The target is a DUF4097 domain-containing protein from Collinsella stercoris, possibly just one domain of it. The site lies near its N-terminus, along strands and their adjoining loops. All structures and effects described here are a model's predictions and have not been verified by experiment.

Target sequence: MPASFTGEIEVHSDSGDVVAADVRELAGLFASTSNGDVIAKNVSATKLDAINENGDTLLSGVESEAILATNFNGDISLGGATARKAQVVNENGDIMLVDMSLKSALTCNSVNGHISAQRLDVVTSSVENANGALEA

Starting binder, an 83-residue minibinder: SDNEKSTIEIKQVSENELEIIVYENDKVLIFIIRRISDNELEIEEINNGITKTYSYDLNDDDGILSLYFFDDDDPFLTYKPDL

This is the structural model for those sequences.
Amino acid sequence: MPASFTGEIEVHSDSGDVVAADVRELAGLFASTSNGDVIAKNVSATKLDAINENGDTLLSGVESEAILATNFNGDISLGGATARKAQVVNENGDIMLVDMSLKSALTCNSVNGHISAQRLDVVTSSVENANGALEA
Amino acid sequence: SDNEKSTIEIKQVSENELEIIVYENDKVLIFIIRRISDNELEIEEINNGITKTYSYDLNDDDGILSLYFFDDDDPFLTYKPDL
Repeated sequence: MPASFTGEIEVHSDSGDVVAADVRELAGLFASTSNGDVIAKNVSATKLDAINENGDTLLSGVESEAILATNFNGDISLGGATARKAQVVNENGDIMLVDMSLKSALTCNSVNGHISAQRLDVVTSSVENANGALEA
Repeated sequence: SDNEKSTIEIKQVSENELEIIVYENDKVLIFIIRRISDNELEIEEINNGITKTYSYDLNDDDGILSLYFFDDDDPFLTYKPDL
């Protein structure tokens, strides 16, 4: 019932971090950087897209319907997420998933790097790694 | 890479108020955005201790708020509210 800052936010940096904290009831949050970290903490958004070319992506305390995290170089860490579905894609680097509660599906793909997952509550999962270790 | 790094922090400070802080070395630029009605935003911009406040009518043009770094041609942030 309280009014919220509804709608979509897109935020982009070329060199530097993009940090979103305590943002609630968005229809979408789209955050990207070319060189730096993408950090989302305590975020509620129907769609959360985090795109990082070089650097780490950290998503923690997320409440969503759809989460997309895509990195080219660097690590992706998701900790404490509630959503319908999540897709995590990394070209080079590790993926760490902890305390995930998904009403539908997790898709997790890496080309080079380790994928570690702990305490996943999901209906279906697809976890693929071309080069590296899988641990769940 | 060079010494210049532009960090963007977004934080919701109340149900209808968003704070955006841009850090660039020794400079800080702050936007405080309040949704005062379905169709109107109030924006407070704080740049080097100088505050500028203005209104933005969401019924104009495409209904998108765009915020820019100083001289950049592209916005660093866009907000498209639900109408």

The binder's first strand pairs backbone to backbone with target D17, V19 and A21, and its seventh with target E8, E10 and H12. Binder L18, I33, R35 and Y79 surround target F5. Each design is built on and compared with the incumbent, the best so far. Residues belong to the binder unless marked as the target's.

What do I10L, E15D and R35A do?

Result: Predicted affinity rises, and this becomes the incumbent. In the first strand, L10 keeps its backbone pairing and trades target V11 for target I9 and V23, hydrophobic partners suited to leucine. Loop residue D15 exchanges a backbone bond to target F5 for a salt bridge with target R24. In the third strand, small A35 lies against target A3 and S4 as well as F5. Any of these may contribute.

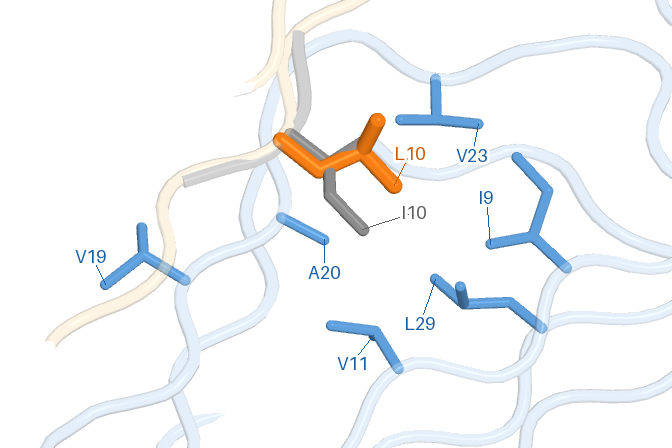
I10L near target I9, V11, A20 and V23, with the old side chain gray, the new one orange and target residues blue. Dashes in these pictures mark polar contacts in a single prediction; a bond that most other predictions lack is treated as absent in the text.

How does a design with L10T, D15S and D82Q fare?

Result: The modelled interface deteriorates. T10 still pairs through its backbone, but the shorter, more polar side chain no longer packs against target I9, A20 and V23. Uncharged S15 loses the salt bridge, and Q82 only grazes target T6. The lost packing and charge pairing are both plausible causes.

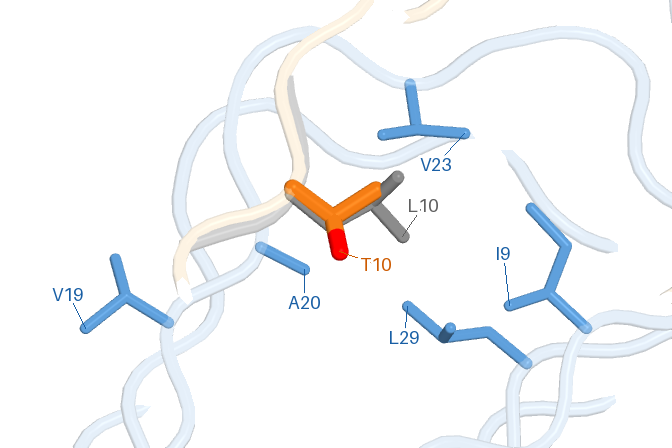
L10T near target I9, A20 and V23.

What follows from K11H, D15W, Y79S and P81N?

Result: Predicted affinity falls sharply, and the binder shifts position. Y79, in the seventh strand, packed on target F5, G7 and I9 and hydrogen-bonded to the target backbone; S79 keeps none of this. W15 gives up the salt bridge, while H11 and N81 offer little contact. Removing the tyrosine may have cost an anchor.

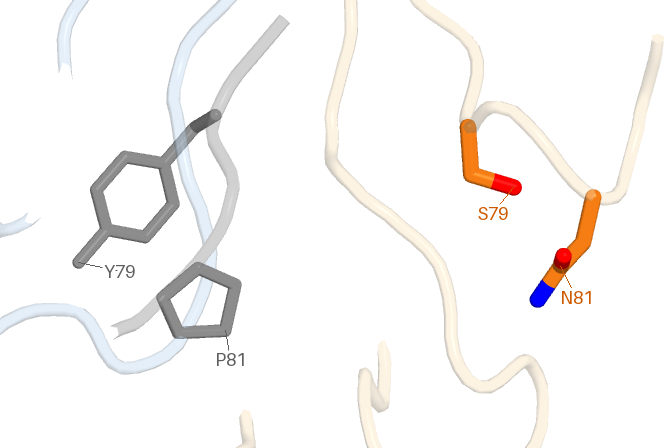
Y79S and P81N, with the old binder laid onto the new pose.

What about Q12Y, I33T and R34G?

Result: This is a predicted loss. Y12, in the first strand, still reaches target V23 and R24, but the backbone bond to target A21 goes, as does the D15 salt bridge. T33 and G34 make no lasting contact, so target F5 loses a hydrophobic neighbour, which probably adds to the cost.

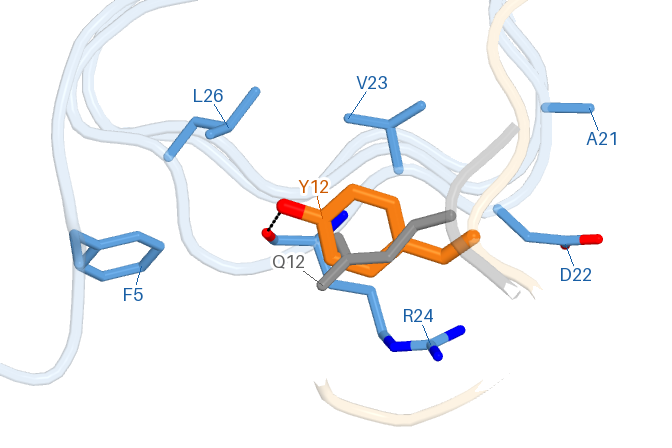
Q12Y near target A21, D22, V23 and R24.

Do K11E and F76Y make a difference?

Result: Predicted affinity holds about level, and the incumbent stays. Y76, in the seventh strand, adds a hydrogen bond to target E10 and packs on target E10 and H12. E11 places a negative charge near target D22, where lysine had packed. The effects may cancel, or both may be small.

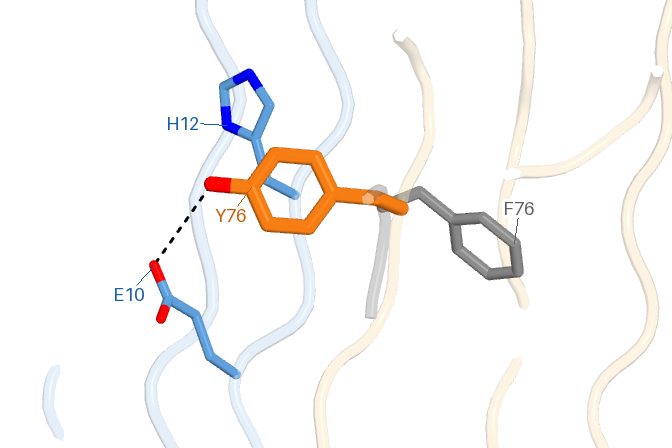
F76Y beside target E10 and H12.

What happens with L10H and K80Y?

Result: The pair is predicted to be severely damaging, and the model cannot place the binder reliably. Polar histidine may fit poorly among leucine's hydrophobic partners, but K80, whose backbone paired with target E8, changes too, so the cause is unresolved.

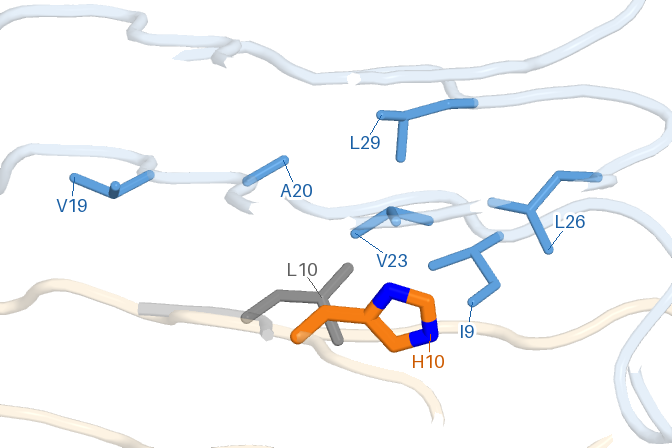
L10H near target I9, A20 and V23.

How do L18K and A35L work out?

Result: Predicted affinity falls. K18, in the second strand, hydrogen-bonds to the backbone of target F5 but brings a charge into hydrophobic surroundings. L35 touches target F5 without alanine's contacts to target A3 and S4. Backbone bonds to target A21 and G7 disappear elsewhere, suggesting a disturbed fit.

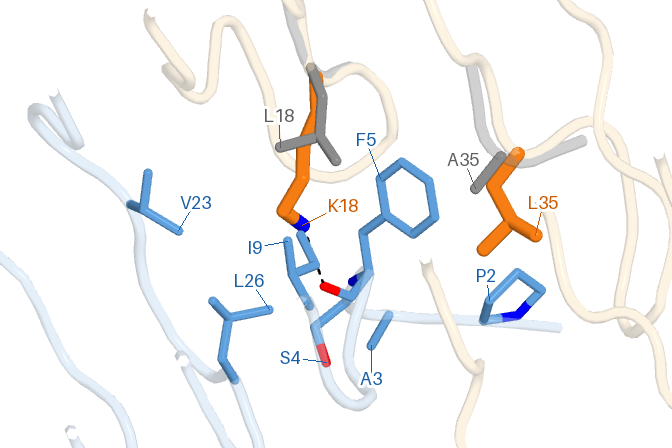
A35L and L18K near target A3, S4, F5 and I9.

What comes of E4S, N16D and I33R?

Result: The modelled interface deteriorates greatly. Loop positions 4 and 16 only brush the target before and after. Charged R33 abandons isoleucine's packing on target F5, a likely source of the loss, and L10 also comes away from target I9 and V23.

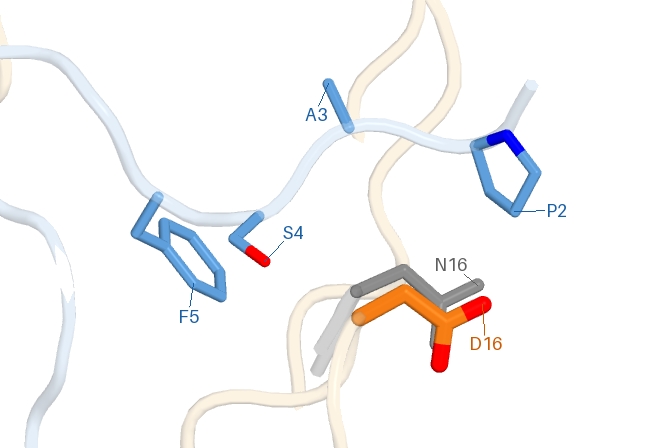
N16D near target A3, S4 and F5.

And E9R, N16H, L18N and K80R?

Result: They bring a large predicted loss. R80 adds a salt bridge with target E10, H16 reaches target P2 and R9 stays on target V19, yet these do not compensate. N18 still touches target F5, though a polar amide is probably a poorer partner for that ring than leucine.

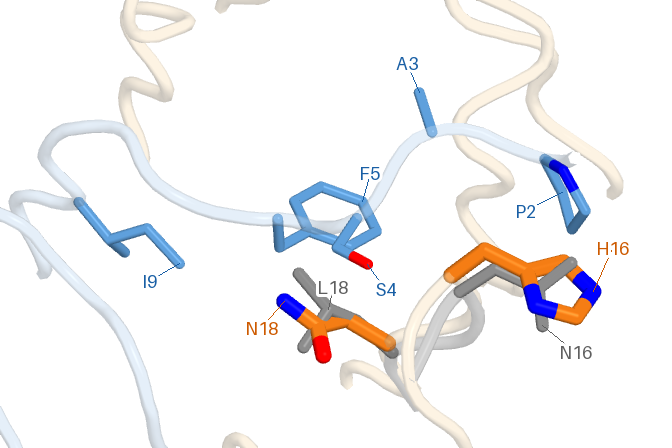
N16H and L18N near target P2, F5 and I9.

What is the effect of E9D, Q12I, E17T and D38E?

Result: Predicted affinity drops steeply. I12 retains packing on target V23 but loses glutamine's hydrogen bonds to the backbone of target A21 and R24. Shorter D9 scarcely reaches target V19, and positions 17 and 38 remain peripheral. A looser first strand may be responsible.

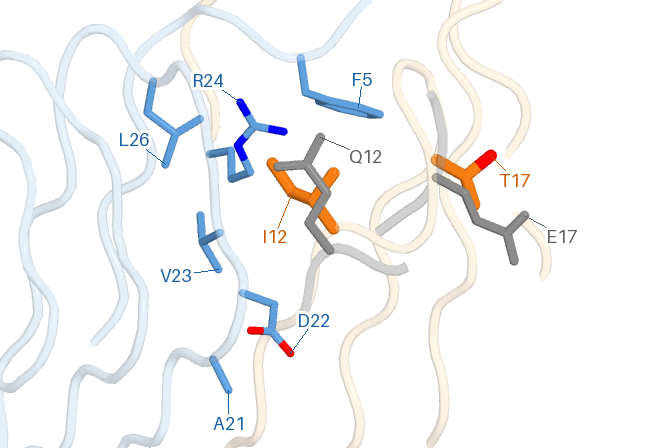
Q12I and E17T near target F5, A21, V23 and R24.

Where do E4N and I33H lead?

Result: The design is predicted to be strongly damaging. N4 remains at the margin, and H33 still packs on target F5, while Y79 loses its bond to the backbone of target T6. These modest changes hardly explain so large an effect, although histidine's shape and polarity may suit the spot poorly.

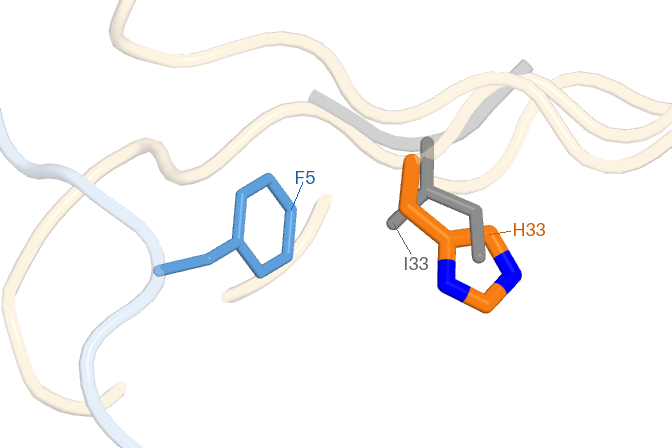
I33H beside target F5.

What do K5Y, S6I, L10P and L18H change?

Result: Predicted affinity plunges, and no dependable pose emerges. Proline lacks the backbone NH that L10 offers for strand pairing, a plausible cause. However, H18 also replaces a hydrophobic partner of target F5, and the loop beside target S15 and G16 becomes bulkier.

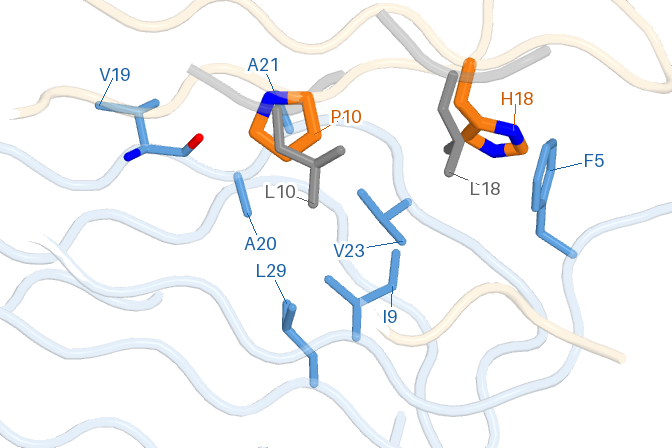
L10P and L18H, laid onto the earlier design's pose, near target F5, V19 and A21.

How does the pair T7D and D82P fare?

Result: It is predicted to be advantageous and becomes the incumbent. Near the binder's C-terminus, P82 packs on target G7 as well as T6, and its rigid ring may steady the loop. D7 keeps threonine's hydrogen bond to the backbone of target D17, but sits near that residue's like charge. Proline is the easier explanation, though neither edit is tested alone here.

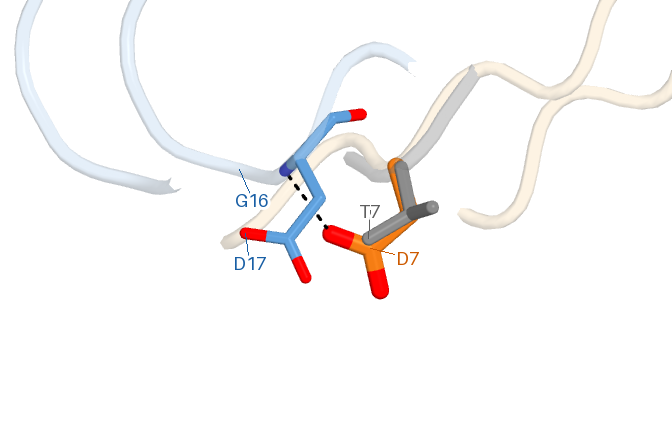
T7D beside target G16 and D17.

What happens with D15S, L18V, I33F and D38F?

Result: The predicted loss is large. S15 swaps the salt bridge for a backbone bond to target F5, and F38 makes no lasting contact. V18 and F33 both touch target F5, yet Y79 and L77 lose contacts nearby. Side-chain shape may matter here as well as hydrophobicity.

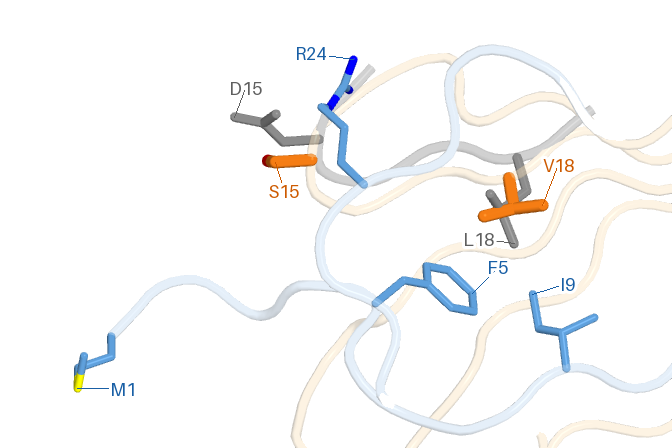
D15S and L18V near target F5, I9 and R24.

What about D7T, K11E, F76Y and T78K?

Result: The set is predicted to be tolerated, without displacing the incumbent. T7 removes the like-charge pairing with target D17, while E11 creates one with target D22. Y76 again bonds to target E10, and K78 preserves the backbone pairing. Aspartate at position 7 therefore seems dispensable.

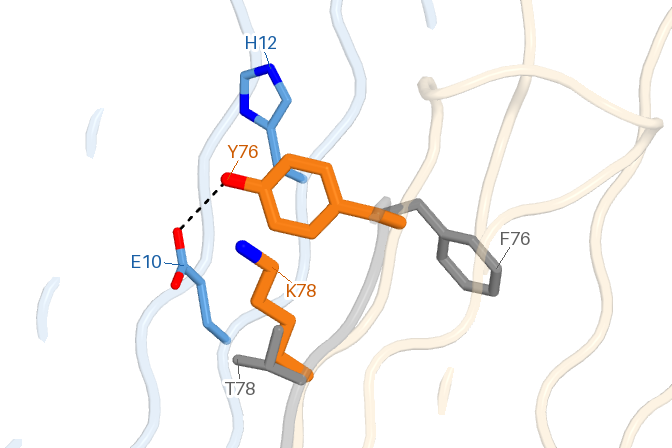
F76Y and T78K beside target E10 and H12.

What do N16L and Y79H bring?

Result: The modelled interface deteriorates markedly as the pose shifts. L16 reaches target P2, but H79 loses all of tyrosine's steady contacts, and L65 and L67 now pair with target E8 and E10. Both replacements of Y79 accompany a shifted pose, supporting its role as an anchor.

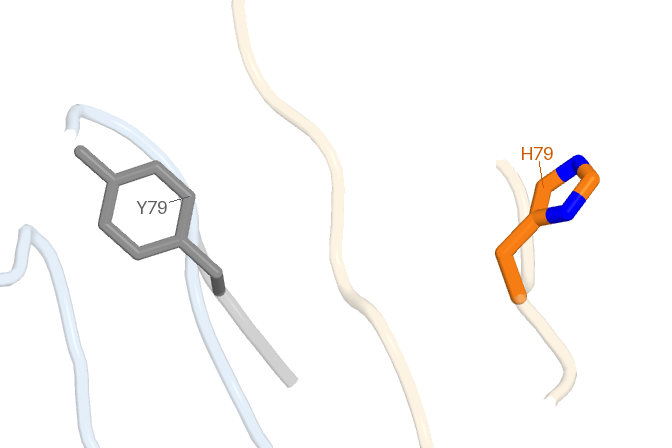
Y79H, with the old binder laid onto the new pose.

How do K11R, Q12L and I36L turn out?

Result: Predicted affinity falls. L12 packs on target F5, V23 and R24 but forfeits the hydrogen bonds to target A21 and R24. R11 and L36 make only glancing contact. Extra hydrophobic packing apparently cannot replace what glutamine provides.

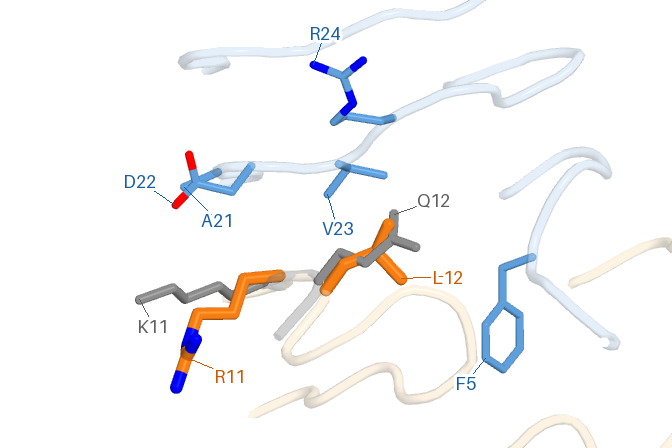
Q12L and K11R near target F5, A21, V23 and R24.

What follows from S6G, S14A, F76Y and T78K?

Result: Predicted affinity is essentially unchanged, so the incumbent remains. G6 keeps its bond to target S13 but loses the one to target S15. A14 stays peripheral, and Y76 and K78 maintain their backbone pairing, suggesting that these side chains matter little.

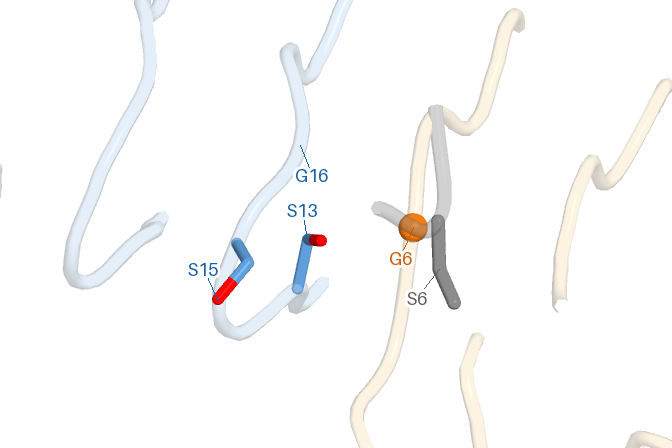
S6G near target S13, S15 and G16.

What do S6V, K11R, D74N and L77F do?

Result: This is a predicted gain and the new incumbent. V6 retains the backbone bonds to target S13 and S15. R11 now packs on target A21 and D22, where its positive charge should be welcome. F77 keeps contact with target I9 but not V11, and N74 has no steady partner. Elsewhere, E9 regains target V19 and L41 meets target F5. No single edit can be credited.

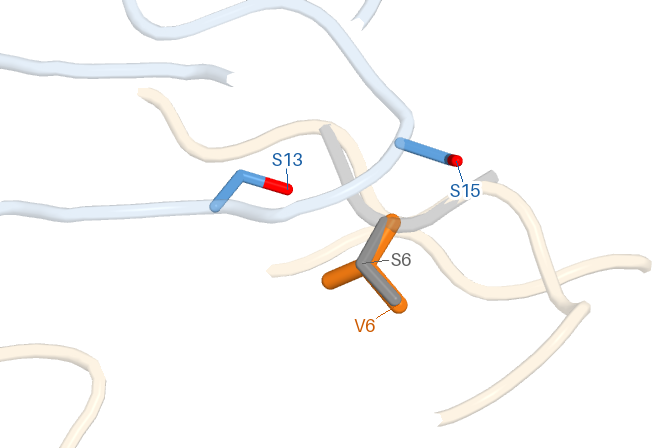
S6V beside target S13 and S15.

That design is the overall best, with a confidently modelled interface and much higher predicted affinity than the start. It carries S6V, T7D, I10L, K11R, E15D, R35A, D74N, L77F and D82P.

Final binder: SDNEKVDIELRQVSDNELEIIVYENDKVLIFIIRAISDNELEIEEINNGITKTYSYDLNDDDGILSLYFFDDDNPFFTYKPPL

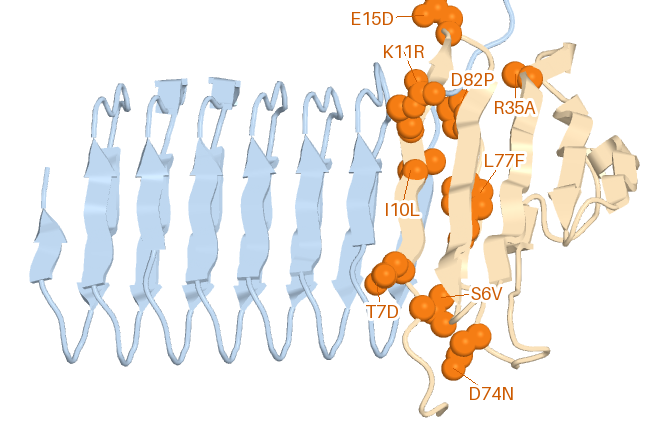
The final complex, with the target pale blue, the binder pale orange and side chains that differ from the start as orange spheres.

The predictions favor a binder that pairs its first and seventh strands with the target's backbone and encloses target F5. Around that ring they prefer hydrophobic L18 and I33, small A35, and Y79, which combines aromatic packing with hydrogen bonding. They also favor leucine at position 10 against target I9, A20 and V23, glutamine at 12 to bond with the backbone of target R24, and aspartate at 15 to meet its charge. Proline at 82 may help, while positions 6, 7, 11, 76 and 78 appear more permissive.

Since edits come in groups, these preferences are inferences. The predictions argue against replacing Y79, putting polar or charged side chains at 10, 18 or 33, and introducing proline into the paired first strand. A new salt bridge or hydrogen bond is not expected to make up for disturbing these positions.